A nanobody against a CBS domain protein

The target is a CBS domain protein from Cocleimonas, or possibly one domain of it. The site spans helices, strands and loops, mixing charged side chains, nonpolar patches and exposed backbone. All structures and outcomes here are computed, and none has been checked by experiment.

Target sequence: MKTINQILDVKGNQVYVTTPETCVIDAVKEMAKMKCGALIVLQESDIVGVITEQDFTRRVLLNDLDTNKTKVGEVMSSEVAVIEPQKTVSEGMAIMTDKRIRHLPVIDSNNDLIGIISIGDLVKEVIAEQETIIGQLEQYIHS

Starting nanobody: EVQLVESGGGLVQAGGSLRLSCVASGISVEFTDVAWYRQPPGNERDWVATIGLRKTFYADSVKGRFTVSRDNAKNTLYLQMNSLEPEDTATYYCWDKDNLIWGQGTLVTVSS

In silico complex, binder last:
């Protein structure tokens, strides 16, 4: 059973951030540039929110808000759950399911932001683990 | 069914104060991203404030004059508006950002 820290070791510790004062269009440009679907919103080193491409589509475009004037703080998700690196993949999936969220910032024991995990990252690991178990069972059966 | 009902609007003189209420049903204001917006006559909706878990965020035009608060027991979000100016005249809405539900609005008119 893998931990969040083991996922970050493979995925990398890169975290893309923005501020509540950033225009939402600039945040989306940053997501496109970095090929990521979410940015962590920081204010004075505190995690205050998460902004996603889905937030841009649903909260900005579909609600006819001005993309050139709307700031991240207006439309970001401010209920941010976080996860510690020693938690398991299963624990991360449970948090995402219970909170209906798709991204978890990873904080260490010093309360430092050290990464971000998506639902896709966790699902990928579950699939890889199942394939390994299936392969081991097939070898046992054929041995 | 998610429903948001604003109240507390009315006519007020410049420099005055009003407190708006947004009563929620079908959601918990403690755990749902709810924000205040306003729509001045003949203009687009403008963001006013959001109450987040860690911090409250305000538009520059209302900082220091408006305060957002939450009463979880009454499932109600409040907007305290002080030092009102004619430019604050608008219909005020609360918005459930998670379910994409708007309230019906409450009209605030600030006379000079």
């Amino acid at each position: 059973m893998k931990t969040i820290n083991q996922i970050l070791d493979v995925k990398g510790n890169q975290v893309y951030v923005t501020t509540p004062e950033t225009c939402v269009i600039d945040a989306v440009k940053e997501m496109a540039k970095m090929k990521c679907g979410a940015l962590i919103v920081l204010q004075e080193s505190d995690i205050v929110g998460v902004i996603t491409e889905q937030d841009f589509t649903r909260r900005v475009l579909l609600n006819d808000l001005d993309t050139n004037k709307t700031k991240v703080g207006e439309v970001m998700s401010s209920e941010v759950a976080v996860i510690e690196p020693q938690k398991t993949v299963s624990e991360g999936m449970a948090i995402m399911t219970d909170k209906r969220i798709r991204h978890l910032p990873v904080i260490d024991s010093n309360n430092d932001l050290i990464g971000i995990i998506s639902i896709g990252d966790l699902v990928k690991e579950v699939i890889a683990e199942q394939e390994t178990i299936i392969g081991q069972l097939e070898q046992y059966i054929h041995s | 069914e998610v429903q948001l009902v604003e109240s507390g609007g009315g006519l007020v003189q410049a420099g005055g104060s009003l407190r708006l209420s947004c009563v929620a049903s079908g959601i918990s204001v403690e755990f749902t991203d709810v924000a205040w917006y306003r729509q001045p006559p003949g203009n687009e909706r403008d963001w006013v404030a959001t109450i987040g878990l860690r911090k409250t965020f305000y538009a520059d035009s209302v900082k220091g004059r408006f305060t957002v608060s939450r009463d979880n027991a009454k499932n109600t979000l409040y907007l305290q508006m002080n030092s009102l100016e004619p430019e604050d005249t608008a219909t005020y809405y609360c918005w459930d950002k998670d379910n994409l539900i708007w309230g019906q609005g409450t009209l605030v008119t600030v006379s000079s």

Numbering runs sequentially along each chain, without an antibody scheme. At the start, the binder's CDR1 and CDR2 loops meet the target's Q43, V48, M76, S78 and E79. CDR3 lies against target R59 and its neighbours, while framework residues reach target N63, L65 and E74. Each variant is made from the working design, the best so far, and compared with it.

The first variant combines F57N and D98Y, and the modelled interaction gets much weaker. Binder F57 had packed against target V48 and M76, and D98 had formed a salt bridge with target R59. The variant has no reliable pose, so the harm cannot be assigned to either edit. Both are dropped.

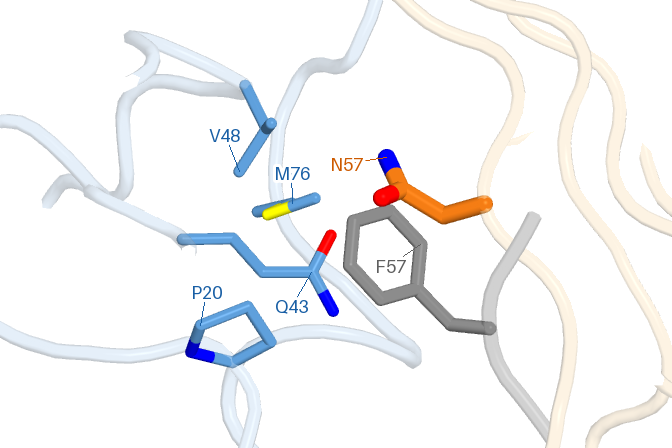
F57N near target P20, Q43, V48 and M76, with the old side chain gray, the new one orange and target residues blue. Here and below, any dashes link polar atoms that lie close in one sampled model; the text goes by what most predictions agree on, which may be fewer bonds.

L53Y, in CDR2, leaves the modelled interaction about the same. Tyrosine rests on target E79 as leucine did, and its ring and hydroxyl find no further partner. The working design keeps leucine.

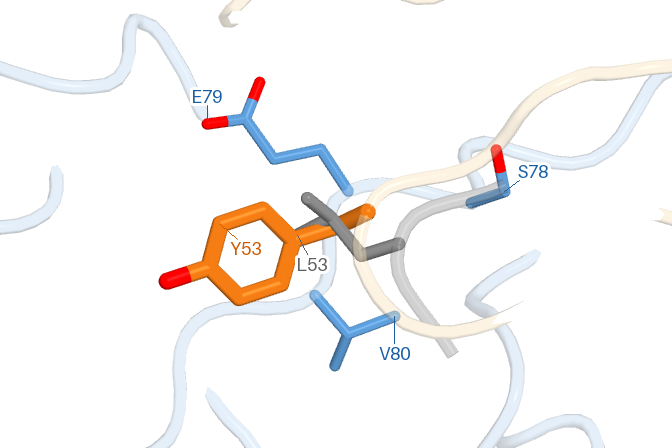
L53Y near target S78, E79 and V80.

With L100D in CDR3, the modelled interaction gets stronger. Leucine lay against target R58 and R59, whereas aspartate hydrogen-bonds to target N63. A carboxylate plausibly suits this polar, positively charged neighbourhood better than a hydrocarbon does. The edit is kept.

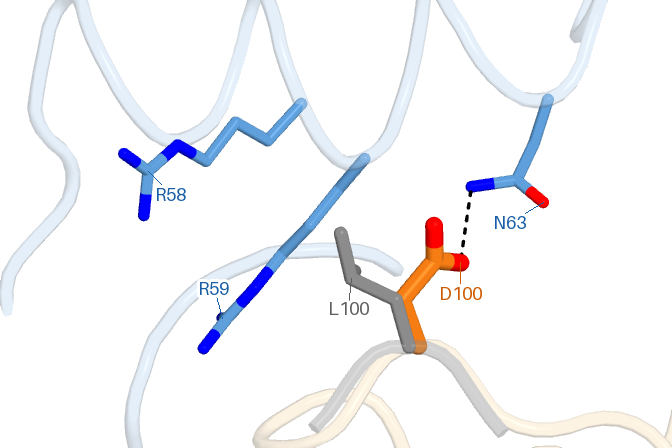
L100D near target R58, R59 and N63.

F31Y, L53I and D100A together make the modelled interaction far weaker. Binder F31 only grazed target E79, while L53 packed on it and made a backbone hydrogen bond to target S78. Alanine cannot supply D100's bond to target N63, but without a dependable pose that is only one possible cause. All three are discarded.

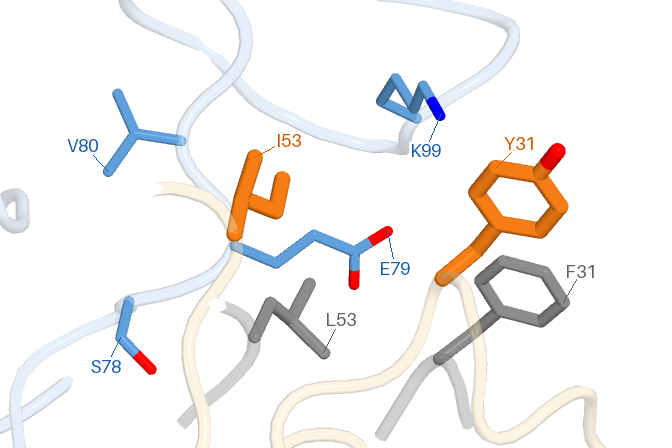
L53I and F31Y near target S78, E79, V80 and K99.

L53E with K97L strengthens the modelled interaction, and both enter the working design. E53 keeps the backbone bond to target S78 and adds a bond to the target's V80 backbone. L97 gives up lysine's bonds to the backbone of target E74 and M76, but retains its own backbone bond to target R59 and its packing on R59 and V75. It also removes a positive charge beside that arginine, which may help. Meanwhile, binder T50 takes over from Y37 in bonding to target E74.

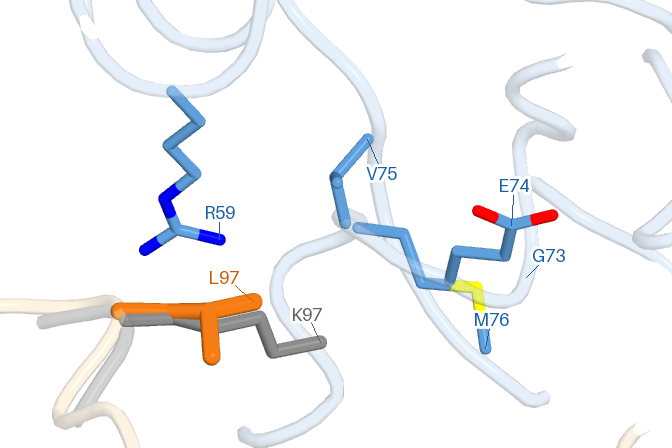
K97L near target R59, E74, V75 and M76.

After T50V and G52D, the modelled interaction is much weaker, and neither edit stays. Valine lacks the hydroxyl that T50 can offer the target's E74 backbone, and aspartate adds bulk and charge where glycine sat near target S78. Either could matter, though no trustworthy pose emerges to show which.

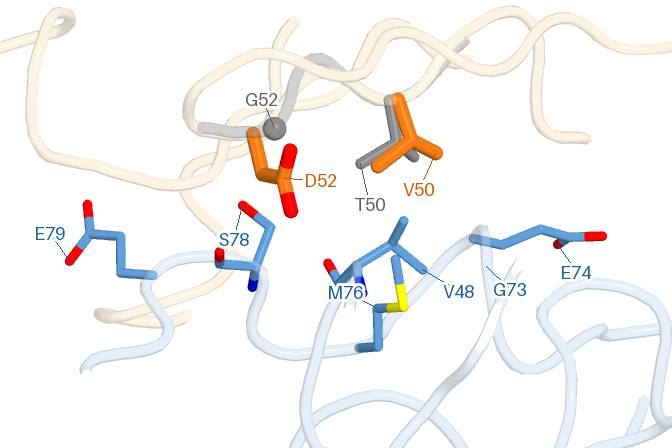
T50V and G52D, laid onto the earlier design's pose, near target E74, M76, S78 and E79.

The next variant carries E53Y and F57R, and the modelled interaction grows stronger. Y53 loses the bond to target V80 but packs on target S78 and E79, and no longer puts an acid near that glutamate. R57 leaves target V48 and M76, keeps contact with P20, and gains packing on G73 and a hydrogen bond to Q43. Arginine can both pack with its long stem and bond with its tip. The pair is kept, with the credit undivided.

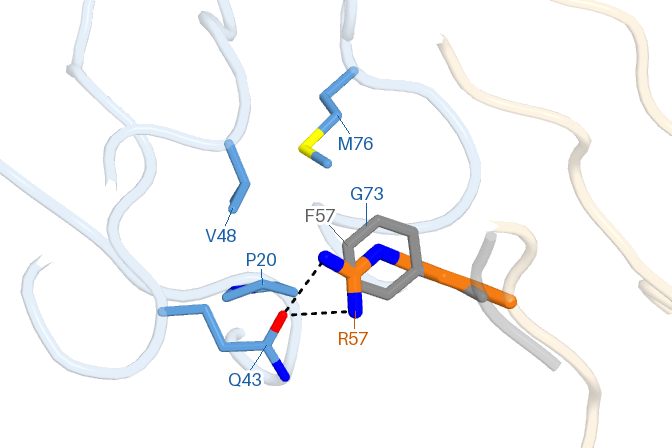
F57R near target P20, Q43, V48, G73 and M76.

Y53S, R57L and L97R leave the modelled interaction far weaker. S53 still bonds to the target backbone, but L57 loses target Q43, P20 and G73 and packs only on M76. R97 brings a positive charge beside target R59 while losing the backbone bond to it and the packing on target V75. A new salt bridge from binder D33 to target R59 apparently cannot compensate, and the variant is set aside.

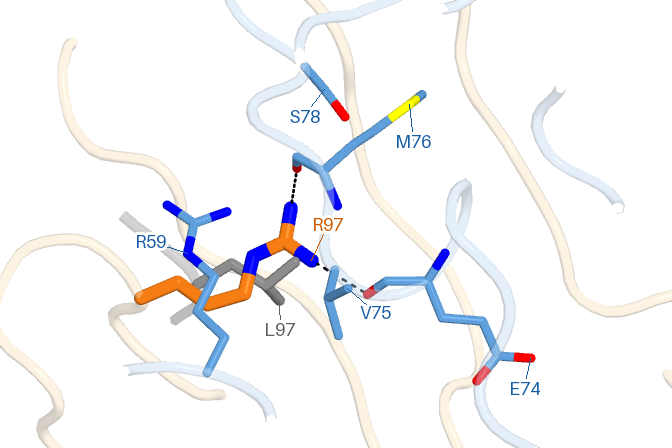
L97R near target R59, E74, V75 and M76.

The modelled interaction also weakens sharply with D33E and L97Y, so the working design stands. E33 still bonds to target S78, and Y97 still packs on target R59 and V75, adding a bond to the E74 backbone. However, the backbone bonds from binder 97 to target R59 and from binder Y53 to target S78 both disappear. The larger side chains may displace the loops.

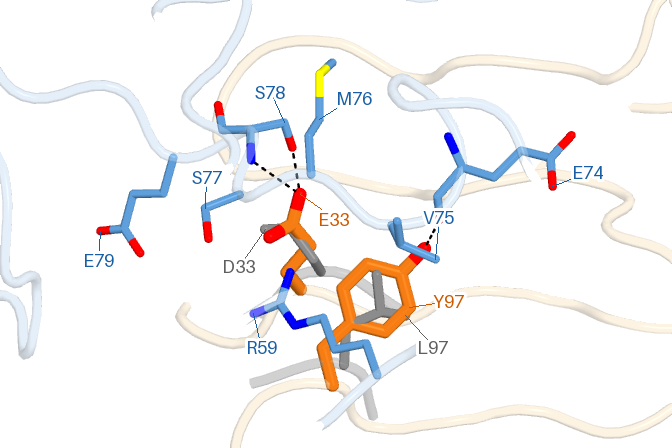
L97Y and D33E near target R59, E74, V75 and S78.

Pairing D33S with R57Y gives a much weaker modelled interaction. Serine reaches the backbone of target S78 and E79 but loses aspartate's bond to the S78 side chain. Y57 settles on target V48 and M76 and gives up Q43. Binder Y53 again loses its hold on target S78, although I51 gains a backbone bond there. Neither edit is retained.

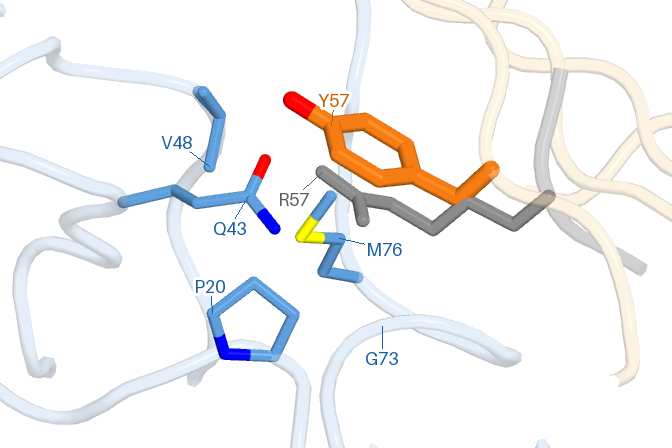
R57Y near target P20, Q43, V48, G73 and M76.

With F31N, T32N and D98N, the modelled interaction becomes stronger, and all three are carried forward. The contacts do not explain the gain. Binder position 31 still only brushes target E79, position 32 has no lasting contact, and N98 gives up the salt bridge to target R59. Binder T50 also loses its bond to target E74. Evidently this design can do without either link.

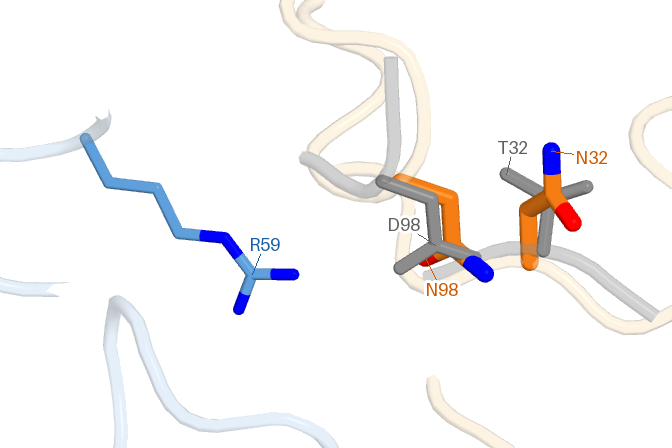
D98N and T32N, with target R59.

K55N, R57F and L97K weaken the modelled interaction and are dropped. Binder position 55 is marginal before and after. F57 regains target V48 and M76 at the cost of Q43 and G73. K97 regains bonds to the target's E74 and M76 backbone but loses its backbone bond to target R59. The result is consistent with a preference for R57 and L97, without separating them.

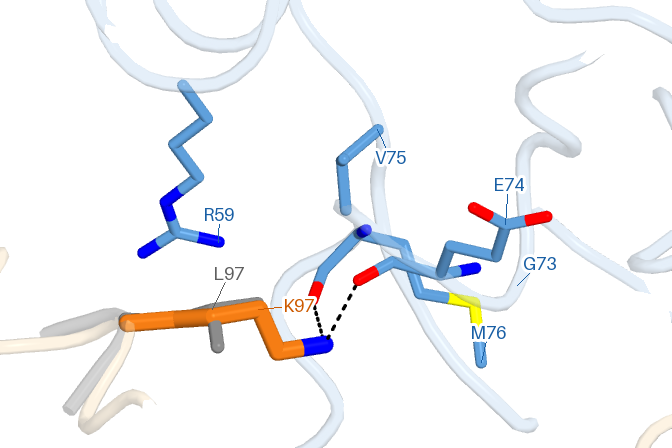
L97K near target R59, E74, V75 and M76.

A variant with W95R, L97E and N98D has a far weaker modelled interaction and no credible pose. Binder W95 had covered target R59, L65 and V75, with L97 packing alongside, while N98 scarcely met R59. Putting charges on this partly nonpolar patch is a plausible cause. The working design is unchanged.

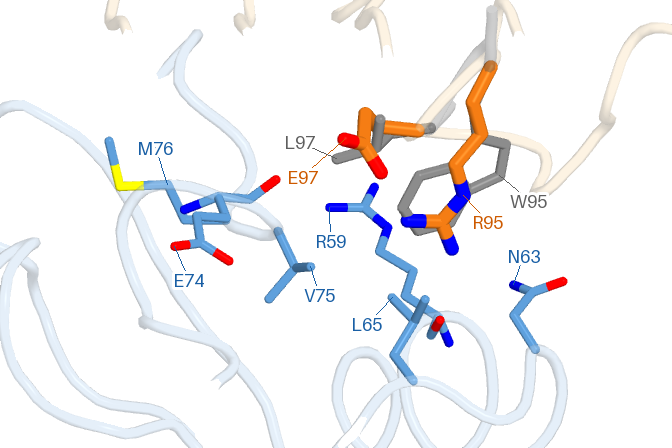
W95R and L97E, laid onto the earlier design's pose, near target R59, L65 and V75.

E30G with K55N makes little difference to the modelled interaction. Binder position 30 has no steady contact either way, and position 55 swaps a faint touch on target Q43 for one on V48. Binder T50 recovers its bond to the target's E74 backbone without evident benefit. The edits are not adopted.

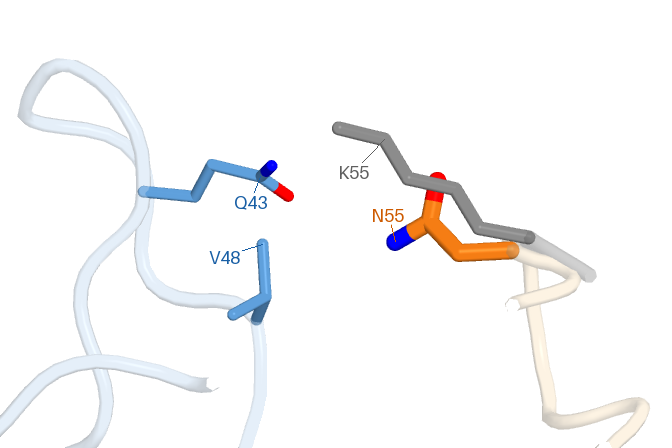
K55N near target Q43 and V48.

D33N and L97M make the modelled interaction much weaker, conservative as they look, and are discarded. N33 keeps both bonds to target S78, and M97 packs on target R59 and V75. Yet binder 97 loses its backbone bond to target R59, and Y53 lets go of target S78. Similar side-chain contacts, it seems, do not guarantee the same loop placement.

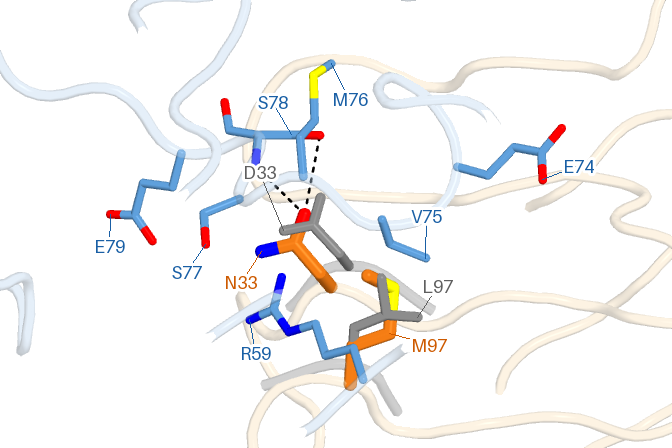
L97M and D33N near target R59, V75 and S78.

G52S alone yields a weaker modelled interaction, and glycine stays. Serine adds a hydrogen bond to target S78, but neighbouring binder Y53 loses its backbone bond there and its packing on target S78 and E79. Even a small side chain probably crowds this spot.

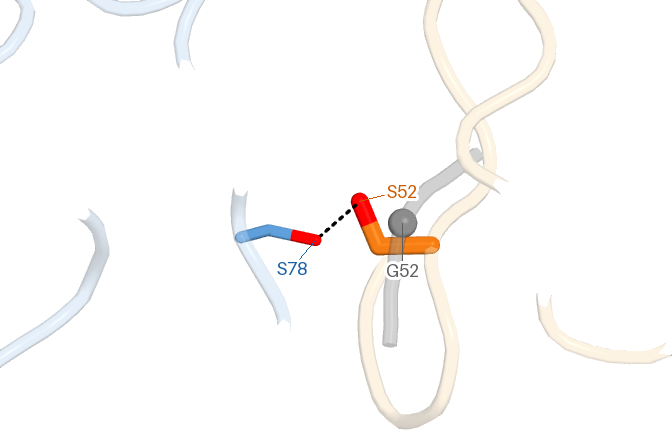
G52S beside target S78.

The best design overall carries F31N, T32N, L53Y, F57R, K97L, D98N and L100D. Its modelled interaction is much stronger than that of the starting nanobody, and its interface is predicted with confidence.

Final nanobody: EVQLVESGGGLVQAGGSLRLSCVASGISVENNDVAWYRQPPGNERDWVATIGYRKTRYADSVKGRFTVSRDNAKNTLYLQMNSLEPEDTATYYCWDLNNDIWGQGTLVTVSS

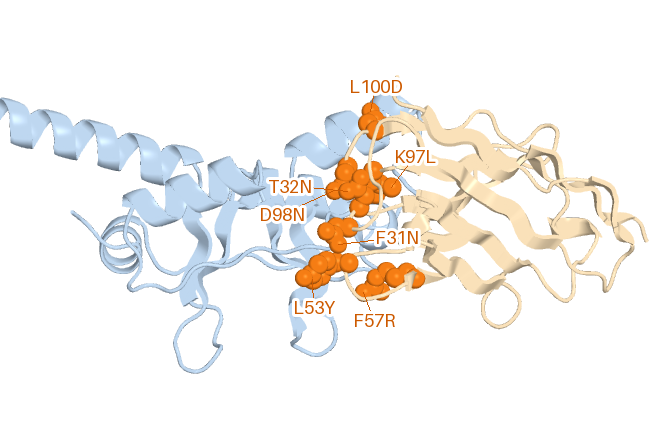
The final complex, with the target pale blue, the binder pale orange and side chains that differ from the start as orange spheres.

The predictions favor a binder that holds the target at both S78 and R59. At target S78, they favor the hydrogen bonds of binder D33, a glycine at 52, and a residue at 53 that bonds through its backbone and packs closely, here tyrosine. Over target R59, L65 and V75, they favor the large ring of W95 and an uncharged leucine at 97 that keeps its backbone bond to R59. Target N63 suits polar partners, binder D100 and W102, while binder R57 combines packing on target P20 and G73 with a bond to Q43. Framework Y37 and W47 add packing on target L65 and E74.

The predictions disfavor a side chain at binder 52 and, less certainly because those edits came in groups, replacing D33 or putting charge at 95 or 97. Binder positions 30 and 55 look tolerant, and a salt bridge from 98 appears dispensable. Above all, they disfavor a new hydrogen bond that comes at the expense of the backbone contacts seating the loops.